The target was a YlxR family protein from Clostridia.

Target sequence (residues cited without a prefix): MCVACRQMKEKKELIKVTKPKEGPIQIDETGKLPGRGAYVCKNPDCVKKAKKARGFERAFKCALPEDLYEKLDEVAKDG

Starting antibody Fv (heavy chain H: and light chain L:, each numbered sequentially): VH: QVQLVQSGAEVKKPGSSVKVSCKASGGIFSILAISWVRQAPGQGLEWMGGILVQYGIANYAQKFQGRVTITADESTSTAYMELSSLRSEDTAVYYCARGILGGGGGARALKVWGQGTLVTVSS VL: AIRMTQSPSSVSASVGDRVTITCRASQGISDDLAWYQQKPGRAPKLLISTASKLQSGVPSRFSGGGSGRGFTLTISSLQLEDFATYYCQQTYSSVATFGQGTKVEIK

Predicted structure:
């Protein structure tokens, strides 16, 4: 489910971000990093909406790496 | 948008090694999936290997396993491909090209290509 | 490794012709298939990703189809600038592979 639009989507339509027990919150290419996952659509509008609403901060209940939303925007724009 | 610029052409002797660089600019290097693809004169495209920059995980085509090493240096936004034990059959244009990580196999399609590096192997 | 087989190896065609190139995978690859165009002396150019997703700036006369093992690239009305070699690539595996290429040449 996308943290911005709250819609259930196929995994190929989503960017997964994982908060591992140890290490930084990061984009999870394989889907197999152990830890808590959250998702946003591969859509620049959803990424922008998630940033404004602090969607990943809420999902993970913590501050994020400084450039996470910038990375997500680049992935979504490419997509 | 990301741009990829490769090091210049090289002439090498059989048995030696070559290391080709691929500098990325205009984007975020850590989210790239960099592939190395070669093309011998008059031949098709051959995928050699690639690296997921964020993870530092490289994968290689079986044909090149043991002879090729692919690395990335985040501090310089540069990927490298080193091919050892060169033979005349390794004469080719070597390209770096990038996909982007996140969201699976479709994201690995090679949207941006370097200009290519001619490597000539002769005695 | 996943083998990708293109057919035909070459095709002679005239401007305005419909051209279809096929690509078959040795196993199922979902829709993780890309198509590239390459002109002599130039780097390849991505035309289509995920079997059917046309890239920005690519003319609409190009279309892709298929899933699983069988895929097609179609040029609905061939133009002078379309004479080139076309490659498919599976992006399903962490070890990618290209088809052998299809040369589209002027009749």
């Amino acid at each position: 489910m996308c943290v911005a639009c709250r819609q259930m989507k196929e995994k190929k339509e989503l960017i997964k971000v994982t908060k591992p027990k140890e290490g930084p919150i990061q984009i999870d290419e394989t889907g197999k990093l152990p830890g808590r996952g959250a998702y946003v659509c591969k859509n620049p509008d959803c990424v922008k909406k998630a940033k404004k609403a602090r969607g990943f901060e809420r999902a993970f209940k913590c501050a994020l790496p400084e450039d996470l939303y910038e990375k997500l925007d680049e992935v979504a724009k490419d997509g | 948008q990301v741009q990829l610029v490769q090091s210049g052409a090289e002439v090498k002797k059989p048995g030696s090694s070559v290391k080709v660089s691929c500098k990325a600019s205009g984007g975020i290097f850590s989210i790239l999936a960099i592939s190395w693809v070669r093309q011998a004169p008059g031949q098709g495209l051959e995928w050699m290997g690639g690296i997921l920059v964020q993870y530092g995980i490289a994968n290689y085509a079986q044909k090149f396993q043991g002879r090729v090493t692919i690395t990335a240096d985040e501090s310089t936004s540069t990927a490298y491909m080193e091919l050892s034990s060169l033979r005349s059959e390794d004469t080719a244009v070597y390209y770096c090209a990038r996909g982007i990580l996140g969201g699976g196999g479709g994201a690995r399609a090679l949207k941006v290509w370097g200009q290519g590096t001619l490597v000539t192997v002769s005695s | 490794a996943i083998r990708m087989t293109q057919s035909p190896s070459s095709v002679s065609a005239s401007v305005g012709d419909r051209v279809t190139i096929t690509c078959r995978a040795s196993q199922g690859i979902s829709d993780d298939l890309a198509w590239y165009q390459q002109k002599p002396g130039r780097a390849p150019k991505l035309l289509i990703s995920t079997a059917s997703k046309l890239q920005s700036g690519v003319p609409s006369r190009f279309s892709g189809g298929g899933s699983g093992r069988g895929f097609t690239l179609t040029i609905s009305s061939l133009q002078l600038e379309d004479f080139a070699t076309y490659y498919c690539q599976q992006t399903y595996s962490s070890v990618a592979t290209f088809g052998q290429g299809t040369k589209v040449e002027i009749k």

All structures and changes in binding described here were predicted by computer, and none was measured in the lab.

The first step was H:G102E, in CDR-H3, where the glycine's backbone hydrogen-bonded to E29 in a target loop. Predicted affinity fell sharply, and the antibody could no longer be placed reliably on the target. Glycine lets a loop bend tightly and approach a surface closely. Glutamate probably hindered this while also bringing a negative charge toward E29.

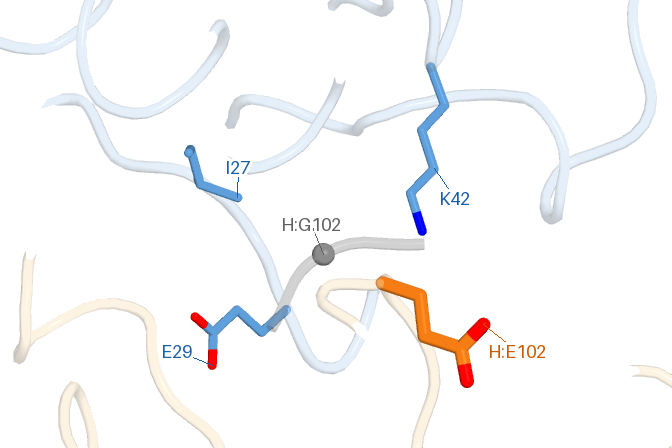
H:G102E near I27, E29 and K42, with the old side chain in gray, the new one in orange and target residues in blue. Here and below, any dashes link polar atoms that lie close in one sampled model; some don't hold up in repeat predictions, and the text doesn't count them.

H:I100D replaced a CDR-H3 isoleucine that rested against V75 and D78 on a target helix. The variant ranked worse than the starting sequence, which remained the working design. The aspartate sat close to the like-charged D78, neighboring H:L101 shifted from E29 toward E74 and V75, and L:S30 lost its hydrogen bond to K12. Trading a nonpolar contact for charge repulsion was the likely cost.

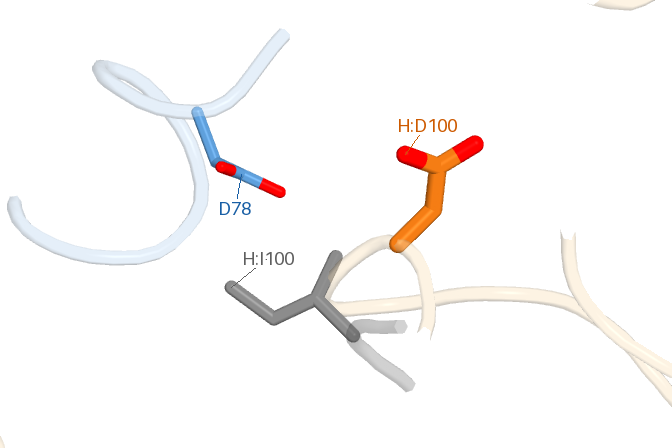
H:I100D beside D78, with the old binder laid onto the new pose.

In CDR-H1, H:I31G removed a side chain that lay against K71, E74 and V75. Predicted affinity dropped, and the model gave no dependable binding arrangement. Even charged residues such as lysine and glutamate have hydrocarbon stems that a nonpolar group can cover. Glycine presumably left this stretch of helix without that support.

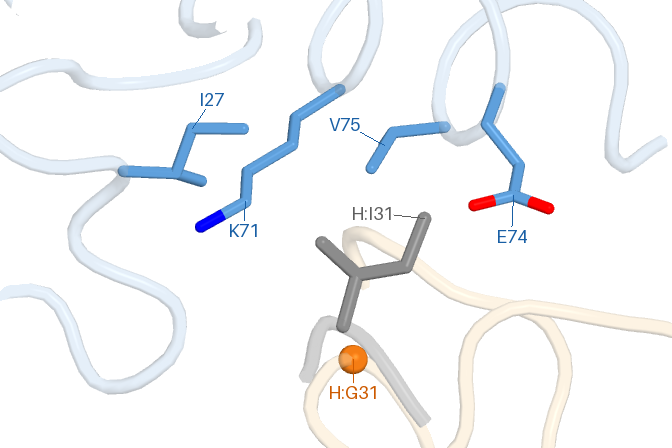
H:I31G with target residues I27, K71, E74 and V75.

H:I100R was another substitution of the isoleucine touching V75 and D78. Predicted affinity rose, and this variant became the working design. The arginine hydrogen-bonded to the backbone of G79, although it also came near the positive K42. Around it, H:L101 gained a backbone hydrogen bond to K42 and contact with E74, while H:G102 lost its bond to E29. A long, positive side chain probably suited the acidic end of the helix, where aspartate had fared poorly.

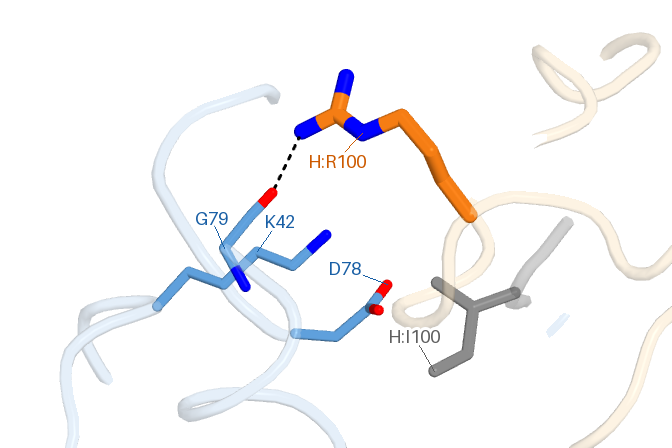
H:I100R with K42, D78 and G79, the old binder laid onto the new pose.

Next came H:L101V. In the working design, this leucine touched E74, V75 and D78, and its backbone hydrogen-bonded to K42 and D78. The mutation ranked far worse, leaving the position of the antibody uncertain. Valine is also hydrophobic, but it is shorter and branches right beside the backbone, so it may have failed to reach the helix or distorted the loop.

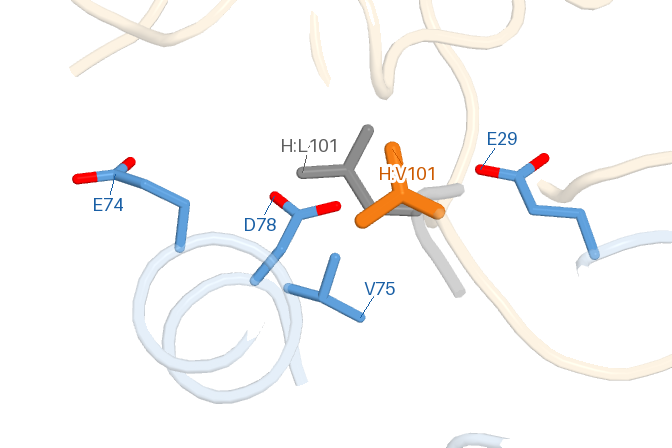
H:L101V with E29, E74, V75 and D78.

H:G104W put a large aromatic group on a CDR-H3 residue whose contact had been a backbone-to-backbone hydrogen bond with E29. Predicted affinity rose, and the mutation was carried forward. The tryptophan settled against K11, L14, K16, G31 and Y39 and hydrogen-bonded to the backbones of K11 and L14, while H:G105 gained a backbone bond to E29. The broad ring system likely helped by covering surface that glycine could not reach. Glycines in the same loop can thus differ greatly in the room they have.

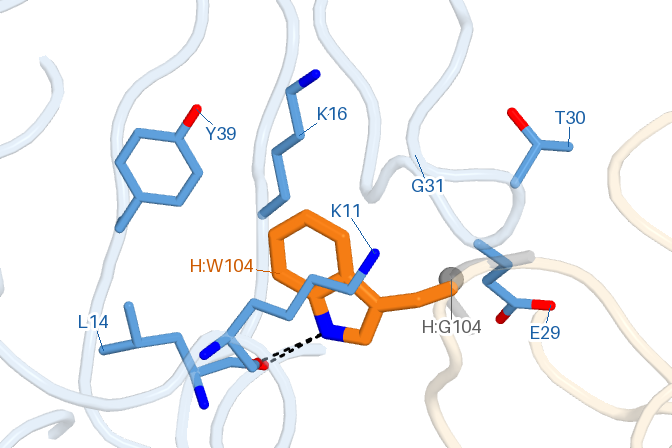
H:G104W among K11, L14, K16, E29, T30, G31 and Y39.

The following step combined H:I31V/Q54M/A109P with L:A96S. At this point H:I31 touched K71, and H:Q54 in CDR-H2 hydrogen-bonded to the backbone of I27. Neither H:A109 in CDR-H3 nor L:A96 in CDR-L3 had a lasting target contact. The combination ranked better, and all four mutations entered the working design.

H:V31 touched both K71 and V75, and H:M54 lay against I27 and K71, while the proline and serine made no stable contact. H:R100 gained a salt bridge with E74 and no longer sat near K42. Better nonpolar fit and charge pairing could explain the gain, and proline may have stiffened CDR-H3, but no single mutation could be credited.

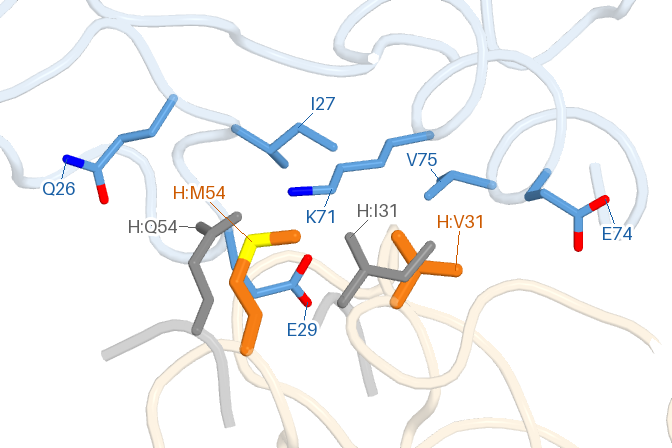
H:I31V/Q54M with Q26, I27, E29, K71, E74 and V75.

H:G27L added a side chain to a CDR-H1 position that only grazed E74. The result was a fall in predicted affinity, so the glycine stayed. Leucine made just as little contact with E74, and elsewhere L:K53 gained a hydrogen bond to the backbone of G79. These contacts did not explain the decline, though the loop may have depended on glycine's flexibility.

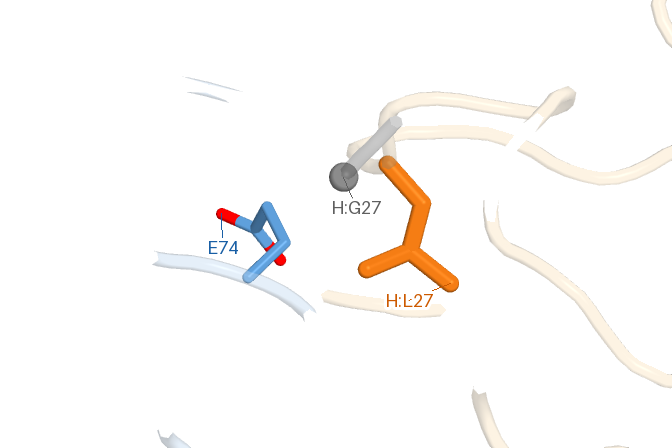
H:G27L near E74.

In CDR-L2, L:K53S shortened a lysine that brushed D78 and G79. The ranking hardly moved, and the working design was left as it was. Serine had no persistent contact with the target, which suggested that the lysine contributed little despite lying near an acidic residue.

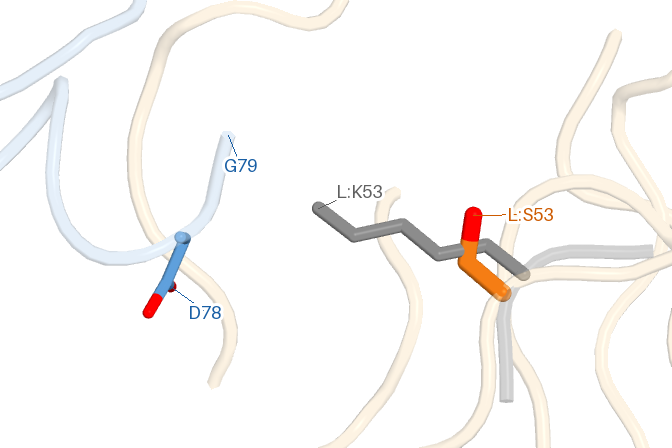
L:K53S with D78 and G79.

H:K111Y replaced a CDR-H3 lysine that formed a salt bridge with D78. Predicted affinity held about level, and the mutation was not adopted. Tyrosine leaned on D78 and hydrogen-bonded to its backbone, and L:K53 gained a bond to the backbone of G79. The new contacts may have offset the lost ion pair, particularly as H:R98 and H:R100 already supplied positive charge around D78.

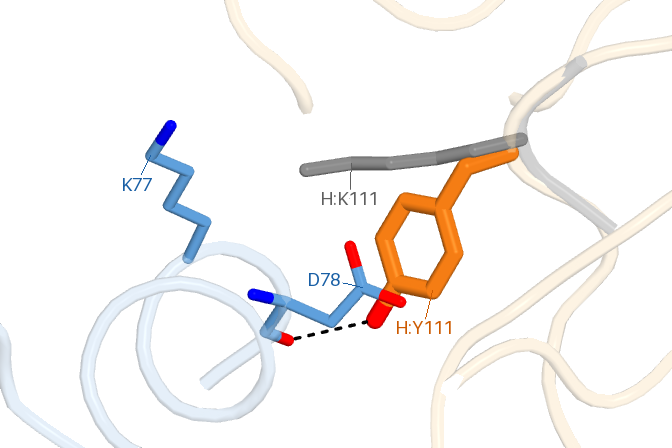
H:K111Y with K77 and D78.

H:G27I/Y55H/G102S/G103N altered all three heavy-chain CDRs. H:G27 had skimmed E74, and H:Y55 had rested on E29 while hydrogen-bonding to the backbones of I27 and E29. The backbones of H:G102 and H:G103 had both bonded to E29, and that of H:G102 also to K42. This set ranked far worse and was discarded.

Histidine kept the tyrosine's contacts and added a hydrogen bond to Q26, while isoleucine stayed marginal to E74. The serine and asparagine retained only faint contact, without the glycines' hydrogen bonds, and H:R100 lost its salt bridge with E74. Disturbance of CDR-H3 was a plausible cause, although the mutations' effects could not be separated.

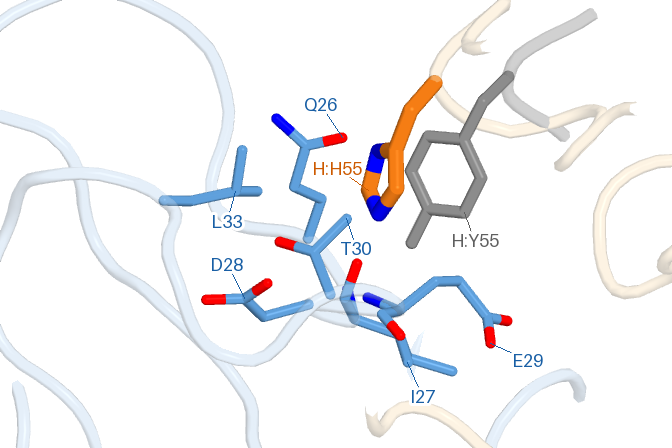
H:Y55H, one mutation of this step, with Q26, I27, D28, E29, T30 and L33.

L:D31E lengthened a CDR-L1 aspartate that made a salt bridge with K12. There was no clear change in predicted affinity, and the aspartate was retained. Glutamate made no consistent target contact, and L:S30 also lost its hydrogen bond to K12. These polar links apparently mattered little, perhaps because L:D32 could still pair with the lysine.

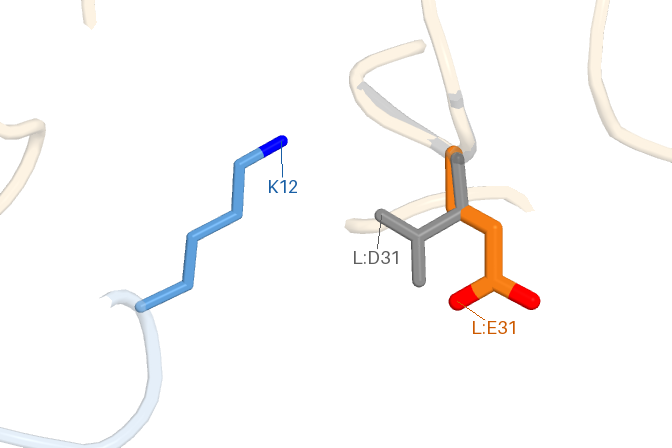
L:D31E near K12.

H:L52F enlarged a CDR-H2 residue in glancing contact with E29. The variant ranked about the same as the working design and did not replace it. Phenylalanine touched E29 just as lightly, so the added bulk seemed to find neither an obstacle nor useful surface to cover.

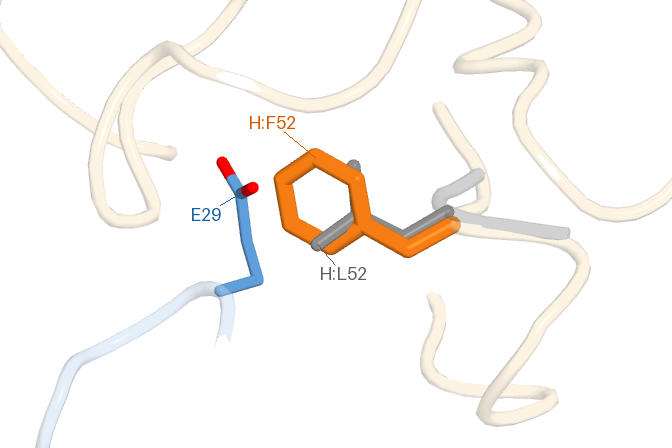
H:L52F near E29.

H:I28R/V31A/R100Y/G102F changed residues in CDR-H1 and CDR-H3. H:I28 had lain along E70, K71 and E74, and H:V31 against K71 and V75. H:R100 had touched V75 and held E74 and D78 through salt bridges and hydrogen bonds, while the H:G102 backbone had bonded to E29 and K42. Predicted affinity fell steeply, and no trustworthy complex emerged. Reduced nonpolar cover on the helix, lost charge pairing and crowding at H:102 could each have contributed.

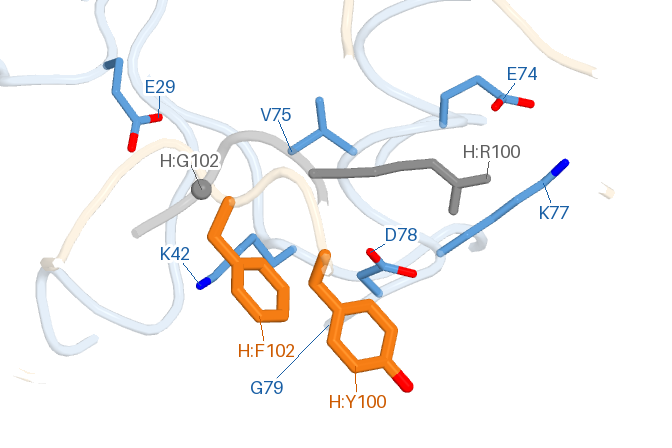
H:R100Y/G102F with E29, K42, E74, V75, D78 and G79, the variant laid onto the earlier design's pose.

H:M54E introduced a negative charge where methionine had rested against I27 and K71. It ranked worse, so methionine was kept. The glutamate did form a salt bridge with K71, but the contact with I27 disappeared, as did the hydrogen bond from H:Y55 to the E29 backbone. An ion pair competes with water for both its partners, and this one probably could not repay what was lost along the target loop.

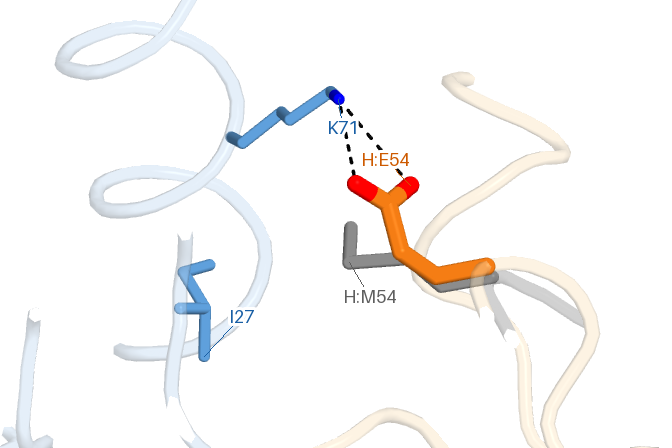
H:M54E with I27 and K71.

H:R98G/R100K/L101F/G102H concentrated its mutations in and around the start of CDR-H3. Both arginines had formed salt bridges with D78, and H:R100 also with E74. H:L101 had touched E29 and V75, and H:G102 had made backbone hydrogen bonds to E29 and K42. A large fall in predicted affinity followed, with the binding mode left unresolved. Removing a charge while enlarging closely fitted residues may have disrupted the loop. The step could not show whether lysine alone would serve at H:100.

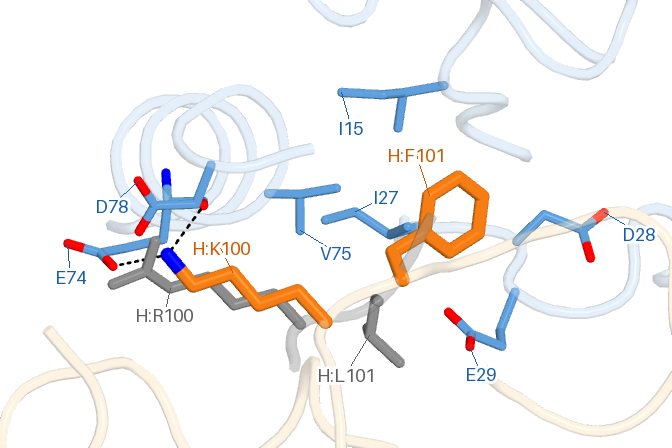
H:R100K/L101F with I27, D28, E29, E74, V75 and D78.

H:G102R changed only the glycine whose backbone bonded to E29 and K42. The variant ranked far worse, and the model could not settle on a placement for it. Arginine might seem a natural partner for E29, yet both charges had now fared badly here, as had every combination that replaced this glycine. Space or backbone shape was therefore a likelier constraint than charge.

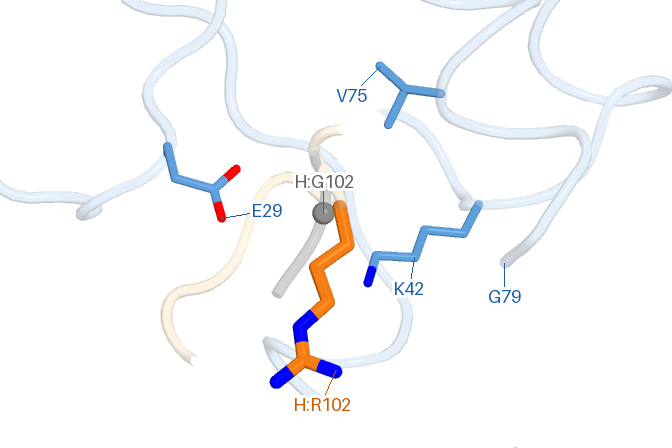
H:G102R with E29, K42, V75 and G79.

H:L101Y placed an aromatic ring where leucine had touched E29 and V75. Predicted affinity fell a long way, and leucine was retained. Tyrosine kept both contacts and also reached I27, but H:M54 lost its contact with I27 and H:R100 lost its salt bridge with E74. New hydrogen bonds from H:W104 and L:K53 did not compensate. The ring probably displaced its neighbors, and with valine also poorly tolerated, the site appeared to select for leucine's size and shape.

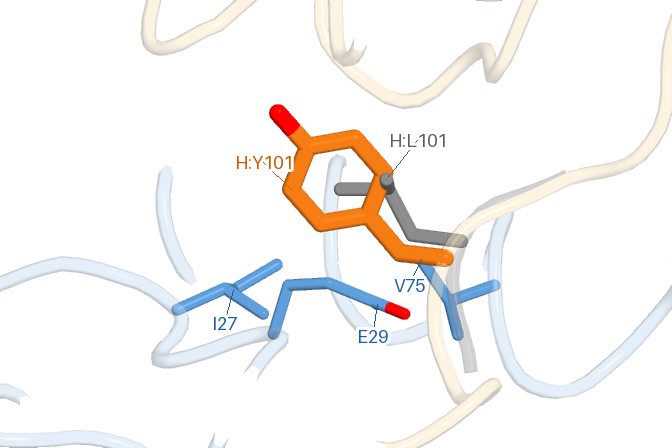
H:L101Y with I27, E29 and V75.

The best design overall carried H:I31V/Q54M/I100R/G104W/A109P and L:A96S. It ranked far better than the starting antibody, and its interface was predicted with confidence.

Final sequence: VH: QVQLVQSGAEVKKPGSSVKVSCKASGGIFSVLAISWVRQAPGQGLEWMGGILVMYGIANYAQKFQGRVTITADESTSTAYMELSSLRSEDTAVYYCARGRLGGWGGARPLKVWGQGTLVTVSS VL: AIRMTQSPSSVSASVGDRVTITCRASQGISDDLAWYQQKPGRAPKLLISTASKLQSGVPSRFSGGGSGRGFTLTISSLQLEDFATYYCQQTYSSVSTFGQGTKVEIK

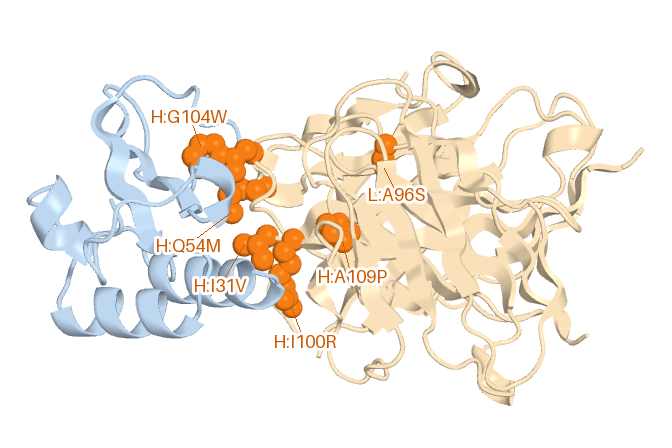
The whole final complex, with the target in pale blue, the binder in pale orange and side chains that differ from the start as orange spheres.

The predictions favored a binder that engaged this target mainly through its heavy chain. Along the helix from E70 to D78, they favored nonpolar side chains at H:28 and H:31, leucine at H:101, and arginine at H:100, which joined H:R98 in pairing with the acidic end. Beside I27 and K71, methionine at H:54 was preferred to glutamate, with H:Y55 hydrogen-bonding to the target loop. Around E29, the preference was for glycine at H:102, and possibly H:103, allowing close backbone contact. Tryptophan at H:104 then covered the patch formed by K11, L14, K16 and Y39.

The predictions disfavored any tested side chain at H:102, a smaller or larger replacement for H:L101, aspartate at H:100, glycine at H:31 and leucine at H:27. The substitutions tried at H:52, H:111, L:31 and L:53 made little difference. Overall, the models favored covering open nonpolar surface and matching the helix's negative charge while leaving the tightly fitted part of CDR-H3 undisturbed.